The target is NADH-quinone reductase from Alteromonadales.

Target sequence: MNLYIESLEGGNYLASTGVGASRALVRDKSSQPKTFHCLNEIREHFDTQSFEHVWLRQNTPYEEMVGQTDHPGALELEIEL

Starting binder: SRRRIRRLQRHHERRIRRYAKDPRKQREAIIIEKAIVKGFLRAGISRRFTSRLVALVLGRLFGLKQLSQ

Folding the sequences together gives this model.
């Protein structure tokens, strides 16, 4: 089982759990996507639950360094939460 | 190659600890820099480019402009 974290504008995150295409988005009590305000909140949400891999998707302007012009690139980073 | 990764991670970690005032932001920044350094050096990307990317990402996310110098 893996944890998938997506960075949002404004420094917030969404989190999903699963394997491959079989993912379950973490939702609040209103069934809306739960917004986490930092990675530490995500770690606290799952407490001591272990995942095989933790992936972070970052939308970053690294195009400024590599000269990409079509659309912003995303970084997919394996992290240790 | 593991020695190169750890050395660069510790280099950025020391600078983050120096300039990041909020402990939560400090920990988060370290998590992200360690992942960038590991991923890019393992992919054969230069230390110089990898360090620029760390500074760019952390500057944008945490306002750590000092890392760009």
């Amino acid at each position: 089982m893996n944890l998938y974290i997506e960075s949002l504008e404004g420094g917030n995150y969404l989190a999903s759990t699963g394997v491959g295409a079989s993912r379950a988005l973490v939702r609040d009590k209103s069934s809306q996507p739960k917004t986490f305000h930092c990675l530490n909140e995500i770690r606290e949400h799952f407490d001591t639950q272990s995942f095989e891999h933790v992936w972070l998707r970052q939308n970053t302007p690294y195009e400024e360094m590599v000269g990409q012009t079509d659309h912003p690139g995303a970084l997919e980073l394996e992290i240790e939460l | 190659s593991r020695r190169r990764i750890r050395r660069l991670q510790r280099h950025h970690e020391r600078r983050i600890r120096r300039y990041a005032k909020d402990p939560r932001k400090q920990r988060e920044a370290i998590i992200i820099e360690k992942a960038i350094v590991k991923g890019f050096l393992r992919a054969g990307i230069s230390r110089r480019f990898t360090s620029r990317l760390v500074a760019l990402v952390l500057g944008r996310l945490f306002g750590l402009k000092q890392l760009s110098q």

Every structure here is a computed model, and every binding outcome is a prediction rather than a measurement.

## Variant 1: E28M

In the starting binder, which serves as the current lead, E28 on helix 2 lies against target Y13, C38 and L39, hydrogen bonding to Y13 and the L39 backbone. E28M ranks far worse. The model cannot place this variant reliably, probably because methionine cannot replace the carboxylate's hydrogen bonds.

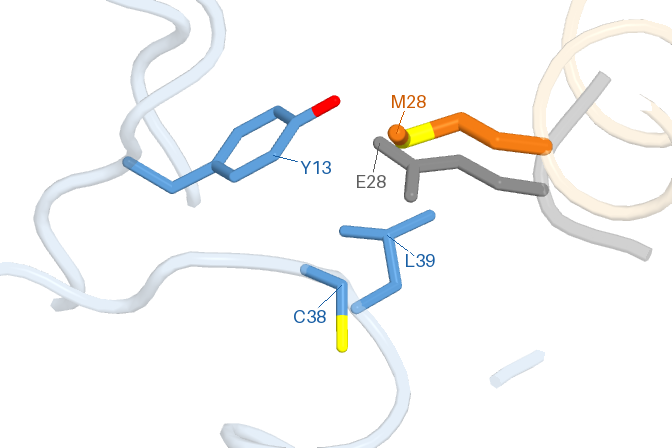
E28M beside target Y13, C38 and L39, with the old side chain gray, the new one orange and target residues blue. These views use one predicted model apiece and draw its polar contacts as dashes; a bond that most other predictions lack is treated as absent in the text.

## Variant 2: F40I

Binder F40, further along helix 2, rests on target L75. F40I is predicted to impair binding severely, and no dependable docking emerges. Isoleucine is still hydrophobic, so the difficulty may be its shape: it is shorter and branches next to the backbone.

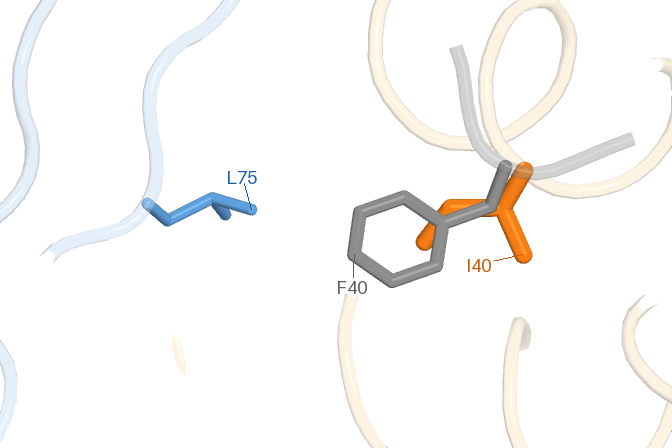
F40I beside target L75.

## Variant 3: L53R/L61V

On binder helix 3, L53 contacts target M65 and L75, while L61 only grazes target Q58. The double mutation is computed to be unfavorable, and its binding mode is uncertain. A charge beside two nonpolar side chains is a plausible cause, though the effects of the two mutations cannot be separated.

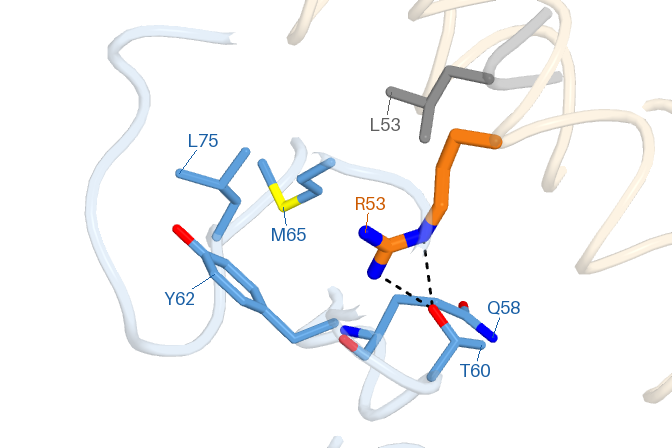
L53R with target Q58, T60, Y62, M65 and L75.

## Variant 4: I32L

I32, on binder helix 2, sits against target L56. I32L ranks worse than the current lead and gives no trustworthy contacts. Since leucine matches isoleucine in size and hydrophobicity, this spot seems sensitive to where the side chain branches.

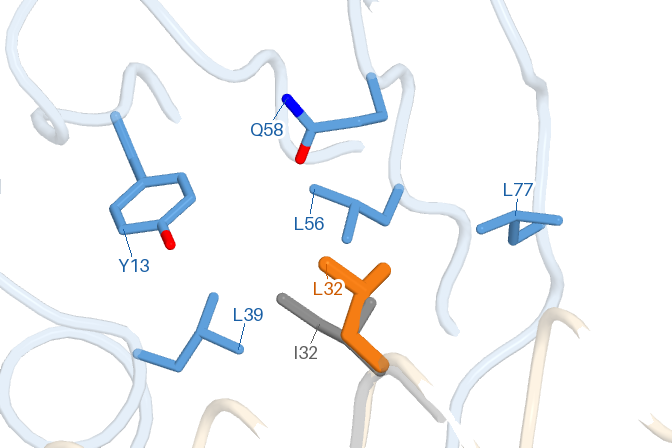
I32L among target Y13, L39, L56, Q58 and L77.

## Variant 5: E28T

E28T puts a small polar residue in place of the glutamate that bonds to target Y13 and the L39 backbone. The calculation strongly disfavors it and leaves the binder's placement unresolved. A single hydroxyl on a short side chain apparently cannot stand in for a carboxylate.

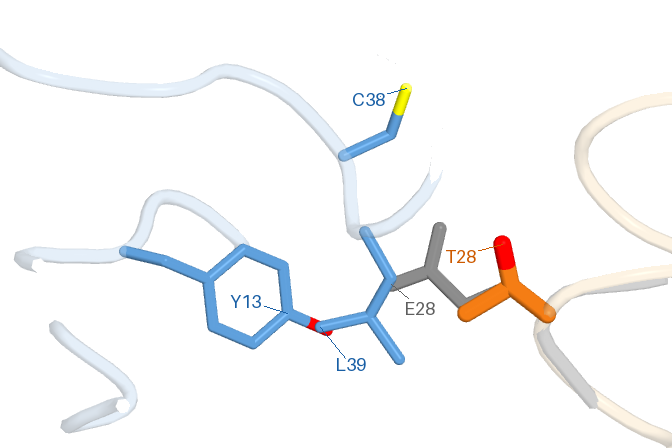
E28T laid onto the current lead's pose, near target Y13, C38 and L39.

## Variant 6: E28L

Leucine now replaces binder E28 against target Y13, C38 and L39. The mutation is predicted to destabilize the complex greatly, and no reliable interface forms in the model. Leucine would likely cover the target's polar groups while offering them no hydrogen-bond partner.

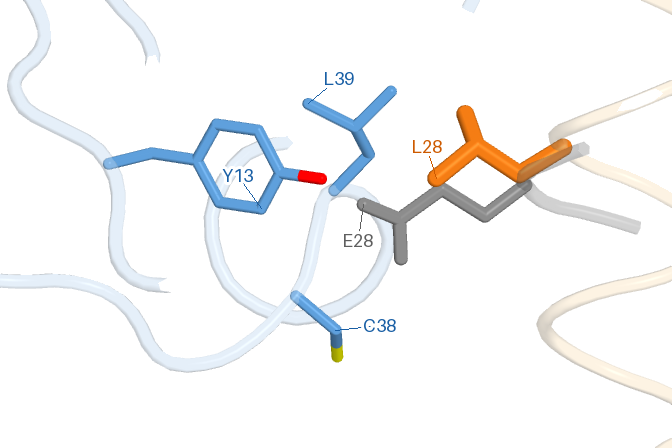
E28L with target Y13, C38 and L39.

## Variant 7: R27K/E28I

Two neighbors on binder helix 2 change: R27, which brushes target N40, and E28, which bonds to target Y13 and L39. The pair ranks far worse, with no well-defined bound position. R27K preserves the charge, so the missing carboxylate is the likelier cause, in line with the single mutations at 28.

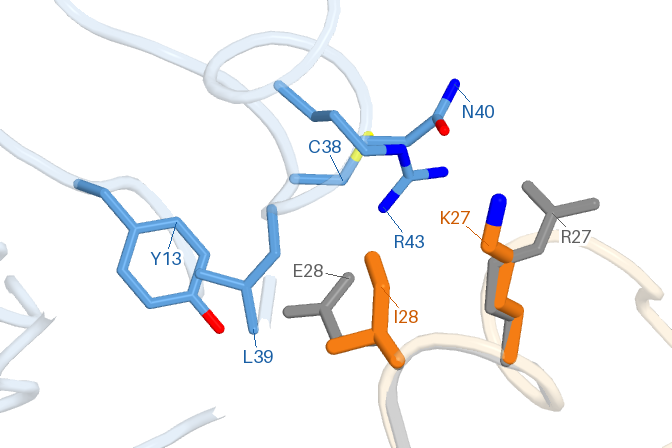
R27K/E28I laid onto the current lead's pose, with target Y13, C38, L39, N40 and R43.

## Variant 8: L56M

The binder's L56, on helix 3, leans on target P61 and M65. L56M leaves predicted binding essentially unchanged and is not kept. Methionine touches the same two residues, suggesting that a flexible nonpolar chain serves as well as leucine here.

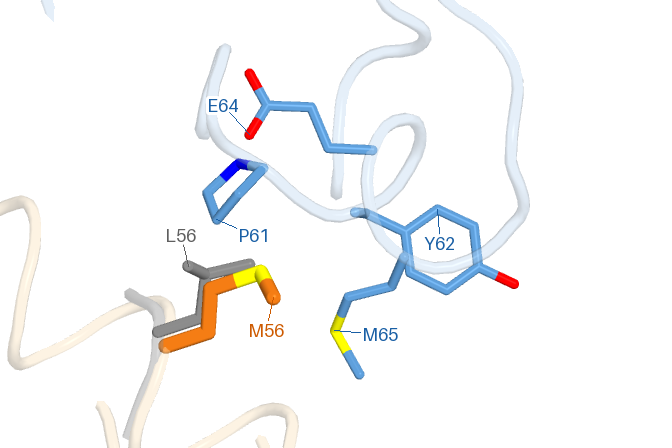
Binder L56M near target P61, Y62, E64 and M65.

## Variant 9: L53W

L53W enlarges the helix 3 residue that meets target M65 and L75. It is disfavored by the calculation, and its contacts cannot be assigned with confidence. The indole ring may be too bulky for a space that accommodates leucine.

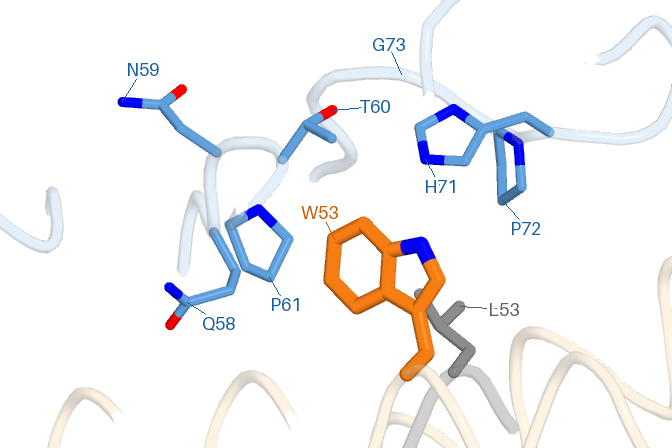
L53W with target Q58 through P61 and H71 through G73.

## Variant 10: I32E

I32E introduces an acid where binder helix 2 touches target L56. The mutation is computed to be highly unfavorable, and the model settles on no credible complex. Burying a charge against leucine probably costs more than the change of shape in I32L.

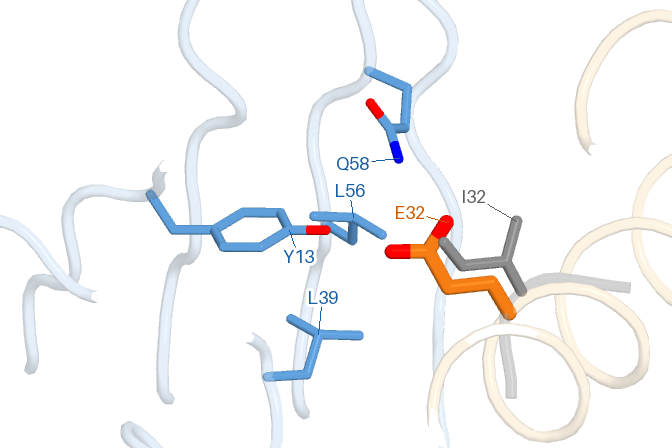
I32E laid onto the current lead's pose, among target Y13, L39, L56 and Q58.

## Variant 11: E28V

Valine takes the place of binder E28, the hydrogen-bond partner of target Y13 and the L39 backbone. E28V is predicted to impair binding sharply. The docking is again uncertain, presumably because a short hydrocarbon can make neither bond.

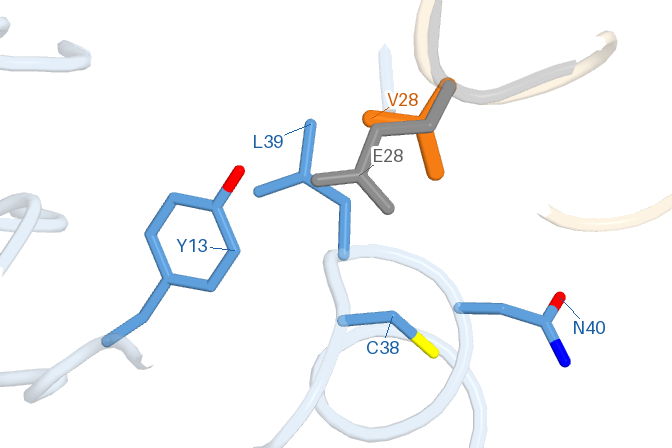
E28V laid onto the current lead's pose, near target Y13, C38, L39 and N40.

## Variant 12: F40M

F40M exchanges the binder ring resting on target L75 for a flexible chain. It ranks level with the current lead and is not carried forward. M40 has no persistent target contact, but binder V57 and L61 now settle against target Q58, which may compensate. The ring therefore looks dispensable, and isoleucine's branching becomes the likelier problem in F40I.

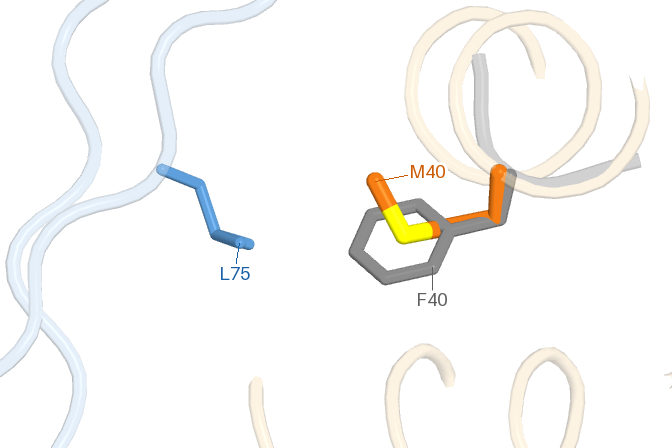
F40M beside target L75.

## Variant 13: E28W

E28W brings a large aromatic group to the binder position facing target Y13, C38 and L39. The calculation disfavors it heavily and finds no convincing bound arrangement. Extra surface seems no substitute for the carboxylate's ability to accept hydrogen bonds.

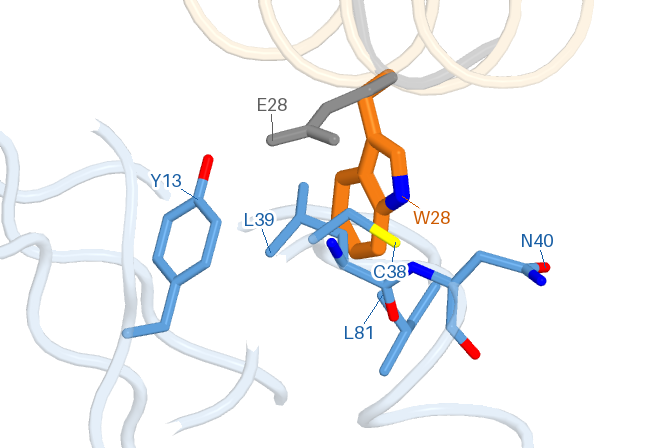
E28W laid onto the current lead's pose, with target Y13, C38, L39, N40 and L81.

## Variant 14: G39K

Binder G39, on helix 2, makes no consistent contact with the target. G39K is predicted to improve binding greatly and becomes the current lead.

K39 hydrogen bonds to the backbone of target E76. Along the same helix, binder A35 shifts from target I79 to L77, binder I36 gains target L75, and binder R27 bonds to the backbone of target L81. Lysine likely ties the helix to the target strand, and replacing a flexible glycine may also steady the helix itself.

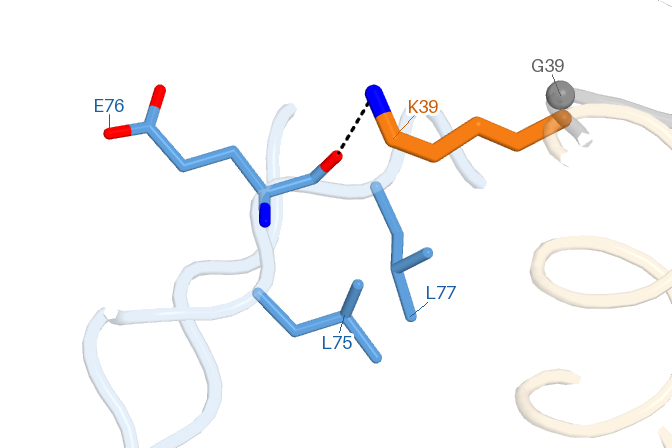
G39K alongside target L75, E76 and L77.

## Variant 15: L61Q

With G39K in place, L61Q alters the helix 3 residue that only skims target Q58. The variant ranks better and takes over as the current lead. Q61 hydrogen bonds to target Y13 and Q58, so an amide appears to suit this polar patch better than a hydrocarbon does.

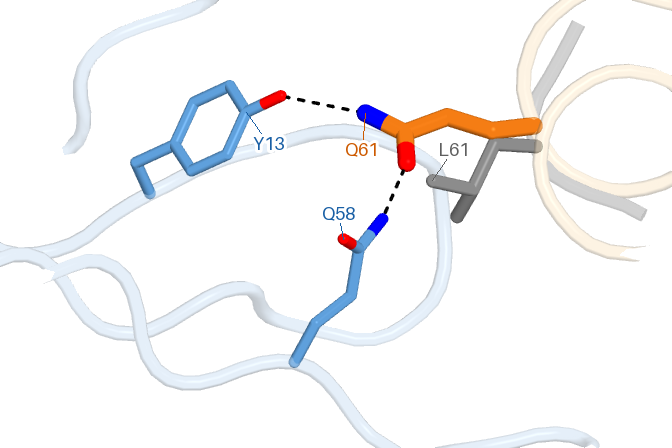
L61Q with target Y13 and Q58.

## Variant 16: L56F

L56F places a ring where the binder's leucine meets target P61 and M65. The mutation is computed to be about neutral and is not kept. F56 holds both contacts and adds target T60 and Y62. The contacts do not explain why this wider coverage brings no gain.

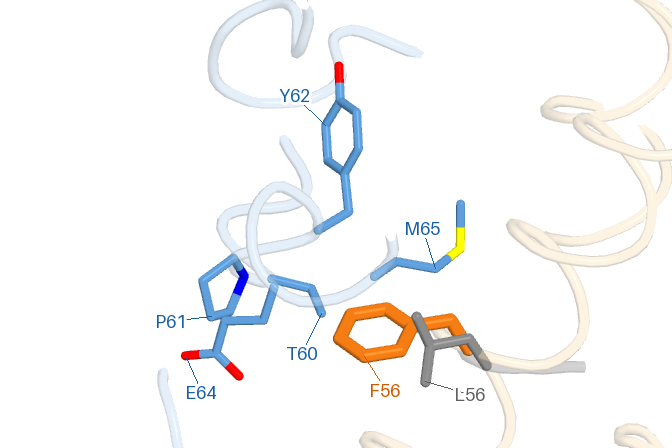
Binder L56F with target T60, P61, Y62, E64 and M65.

## Variant 17: E28D/L56A

Two binder side chains shorten: E28, bonded to target Y13 and the L39 backbone, and L56, against target P61 and M65. Together the mutations are predicted to stabilize the complex, and both join G39K/L61Q in the current lead.

D28 retains the glutamate's contacts, supporting the idea that the carboxylate is what matters. A56 touches target P61 and E64. Binder R24 gains a salt bridge to target E41, and binder K25 bonds to the backbone of target G11 and H37, while binder Q61 loses its bond to target Y13. Shorter side chains may let the binder sit closer, but neither mutation can be credited alone.

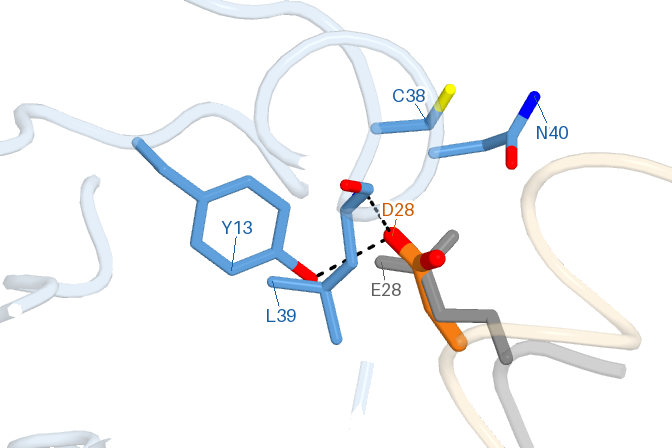
E28D with target Y13, C38, L39 and N40.

## Variant 18: H12F/R24D

Binder H12, on helix 1, has no lasting target contact, whereas R24, on helix 2, touches target C38 and pairs with target E41. The double mutation ranks about the same, and the current lead stands. F12 remains unengaged, and D24 keeps target C38 without the salt bridge. Binder R60 and Q61 also lose their bonds to the backbone of target T60 and L8, respectively. These polar links may contribute little, although compensation by H12F cannot be excluded.

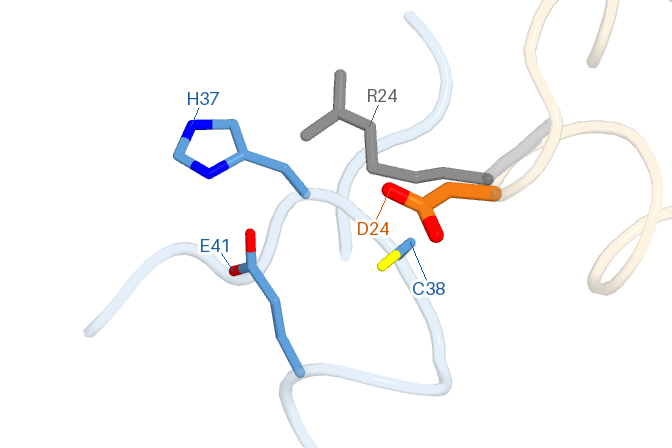
R24D near target H37, C38 and E41.

## Variant 19: K25T/R52Y

Binder K25, on helix 2, bonds to the backbone of target G11 and H37, and binder R52, on helix 3, forms a salt bridge with target E64. The calculation neither favors nor disfavors the double mutation, which is not kept. Neither new residue holds a target contact. The binder's R24 salt bridge and its Q61 bond to target L8 also disappear, while binder R27 gains contact with target N40. Possibly the lost interactions are worth little because water competes for the same groups.

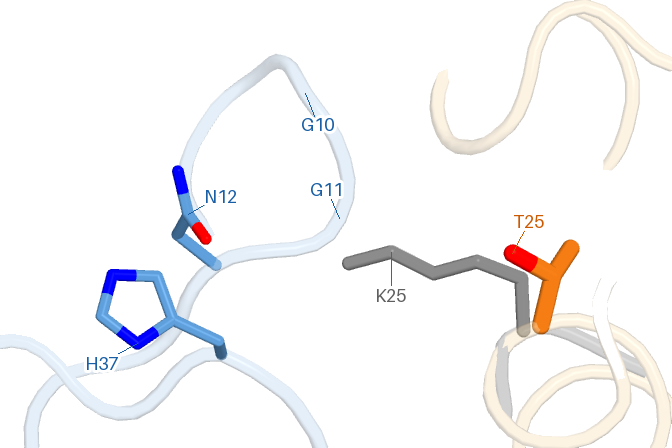
K25T near target G10, G11, N12 and H37.

## Overall ranking and target preferences

The best design is variant 17, which carries E28D/G39K/L56A/L61Q. It ranks far better than the starting binder, and its interface is modeled with confidence.

Final binder: SRRRIRRLQRHHERRIRRYAKDPRKQRDAIIIEKAIVKKFLRAGISRRFTSRLVAAVLGRQFGLKQLSQ

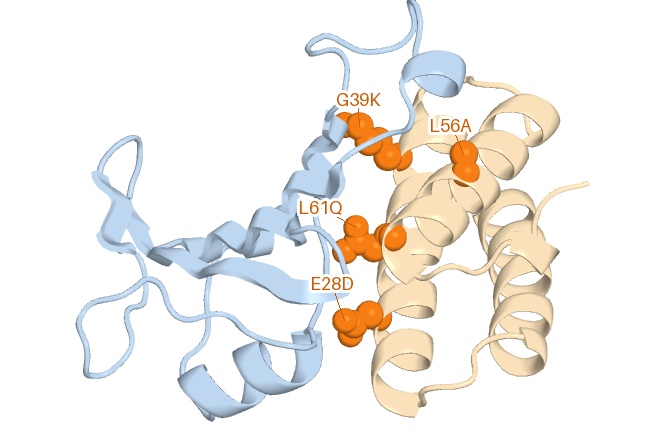
The final complex, with the target pale blue, the binder pale orange and side chains that differ from the start shown as orange spheres.

The predictions favor a binder that engages through helices 2 and 3, with a carboxylate at position 28 to meet target Y13 and the L39 backbone. Aspartate and glutamate both make these bonds, and every uncharged replacement tried is strongly disfavored.

Beside this anchor, the modeled interface is nonpolar: binder I31, I32, A35, I36 and F40 cover target L39, L56, L75, L77 and I79, and binder L53 meets target M65. Shape appears to count as well as hydrophobicity. Binder position 32 prefers isoleucine to leucine, position 40 accepts phenylalanine or methionine, and position 53 fares best with leucine among the residues tried.

The calculation also favors two hydrogen-bonding binder residues: lysine at 39, reaching the backbone of target E76, and glutamine at 61, reaching target Q58. Binder position 56 tolerates nonpolar side chains of various sizes, and the charges at 24, 25 and 52 look replaceable, though they are tested only in double mutants. For predicted binding, the things to avoid are losing the acid at 28, glycine at 39, isoleucine at 40, an acid at 32, and a bulky ring or probably a charge at 53.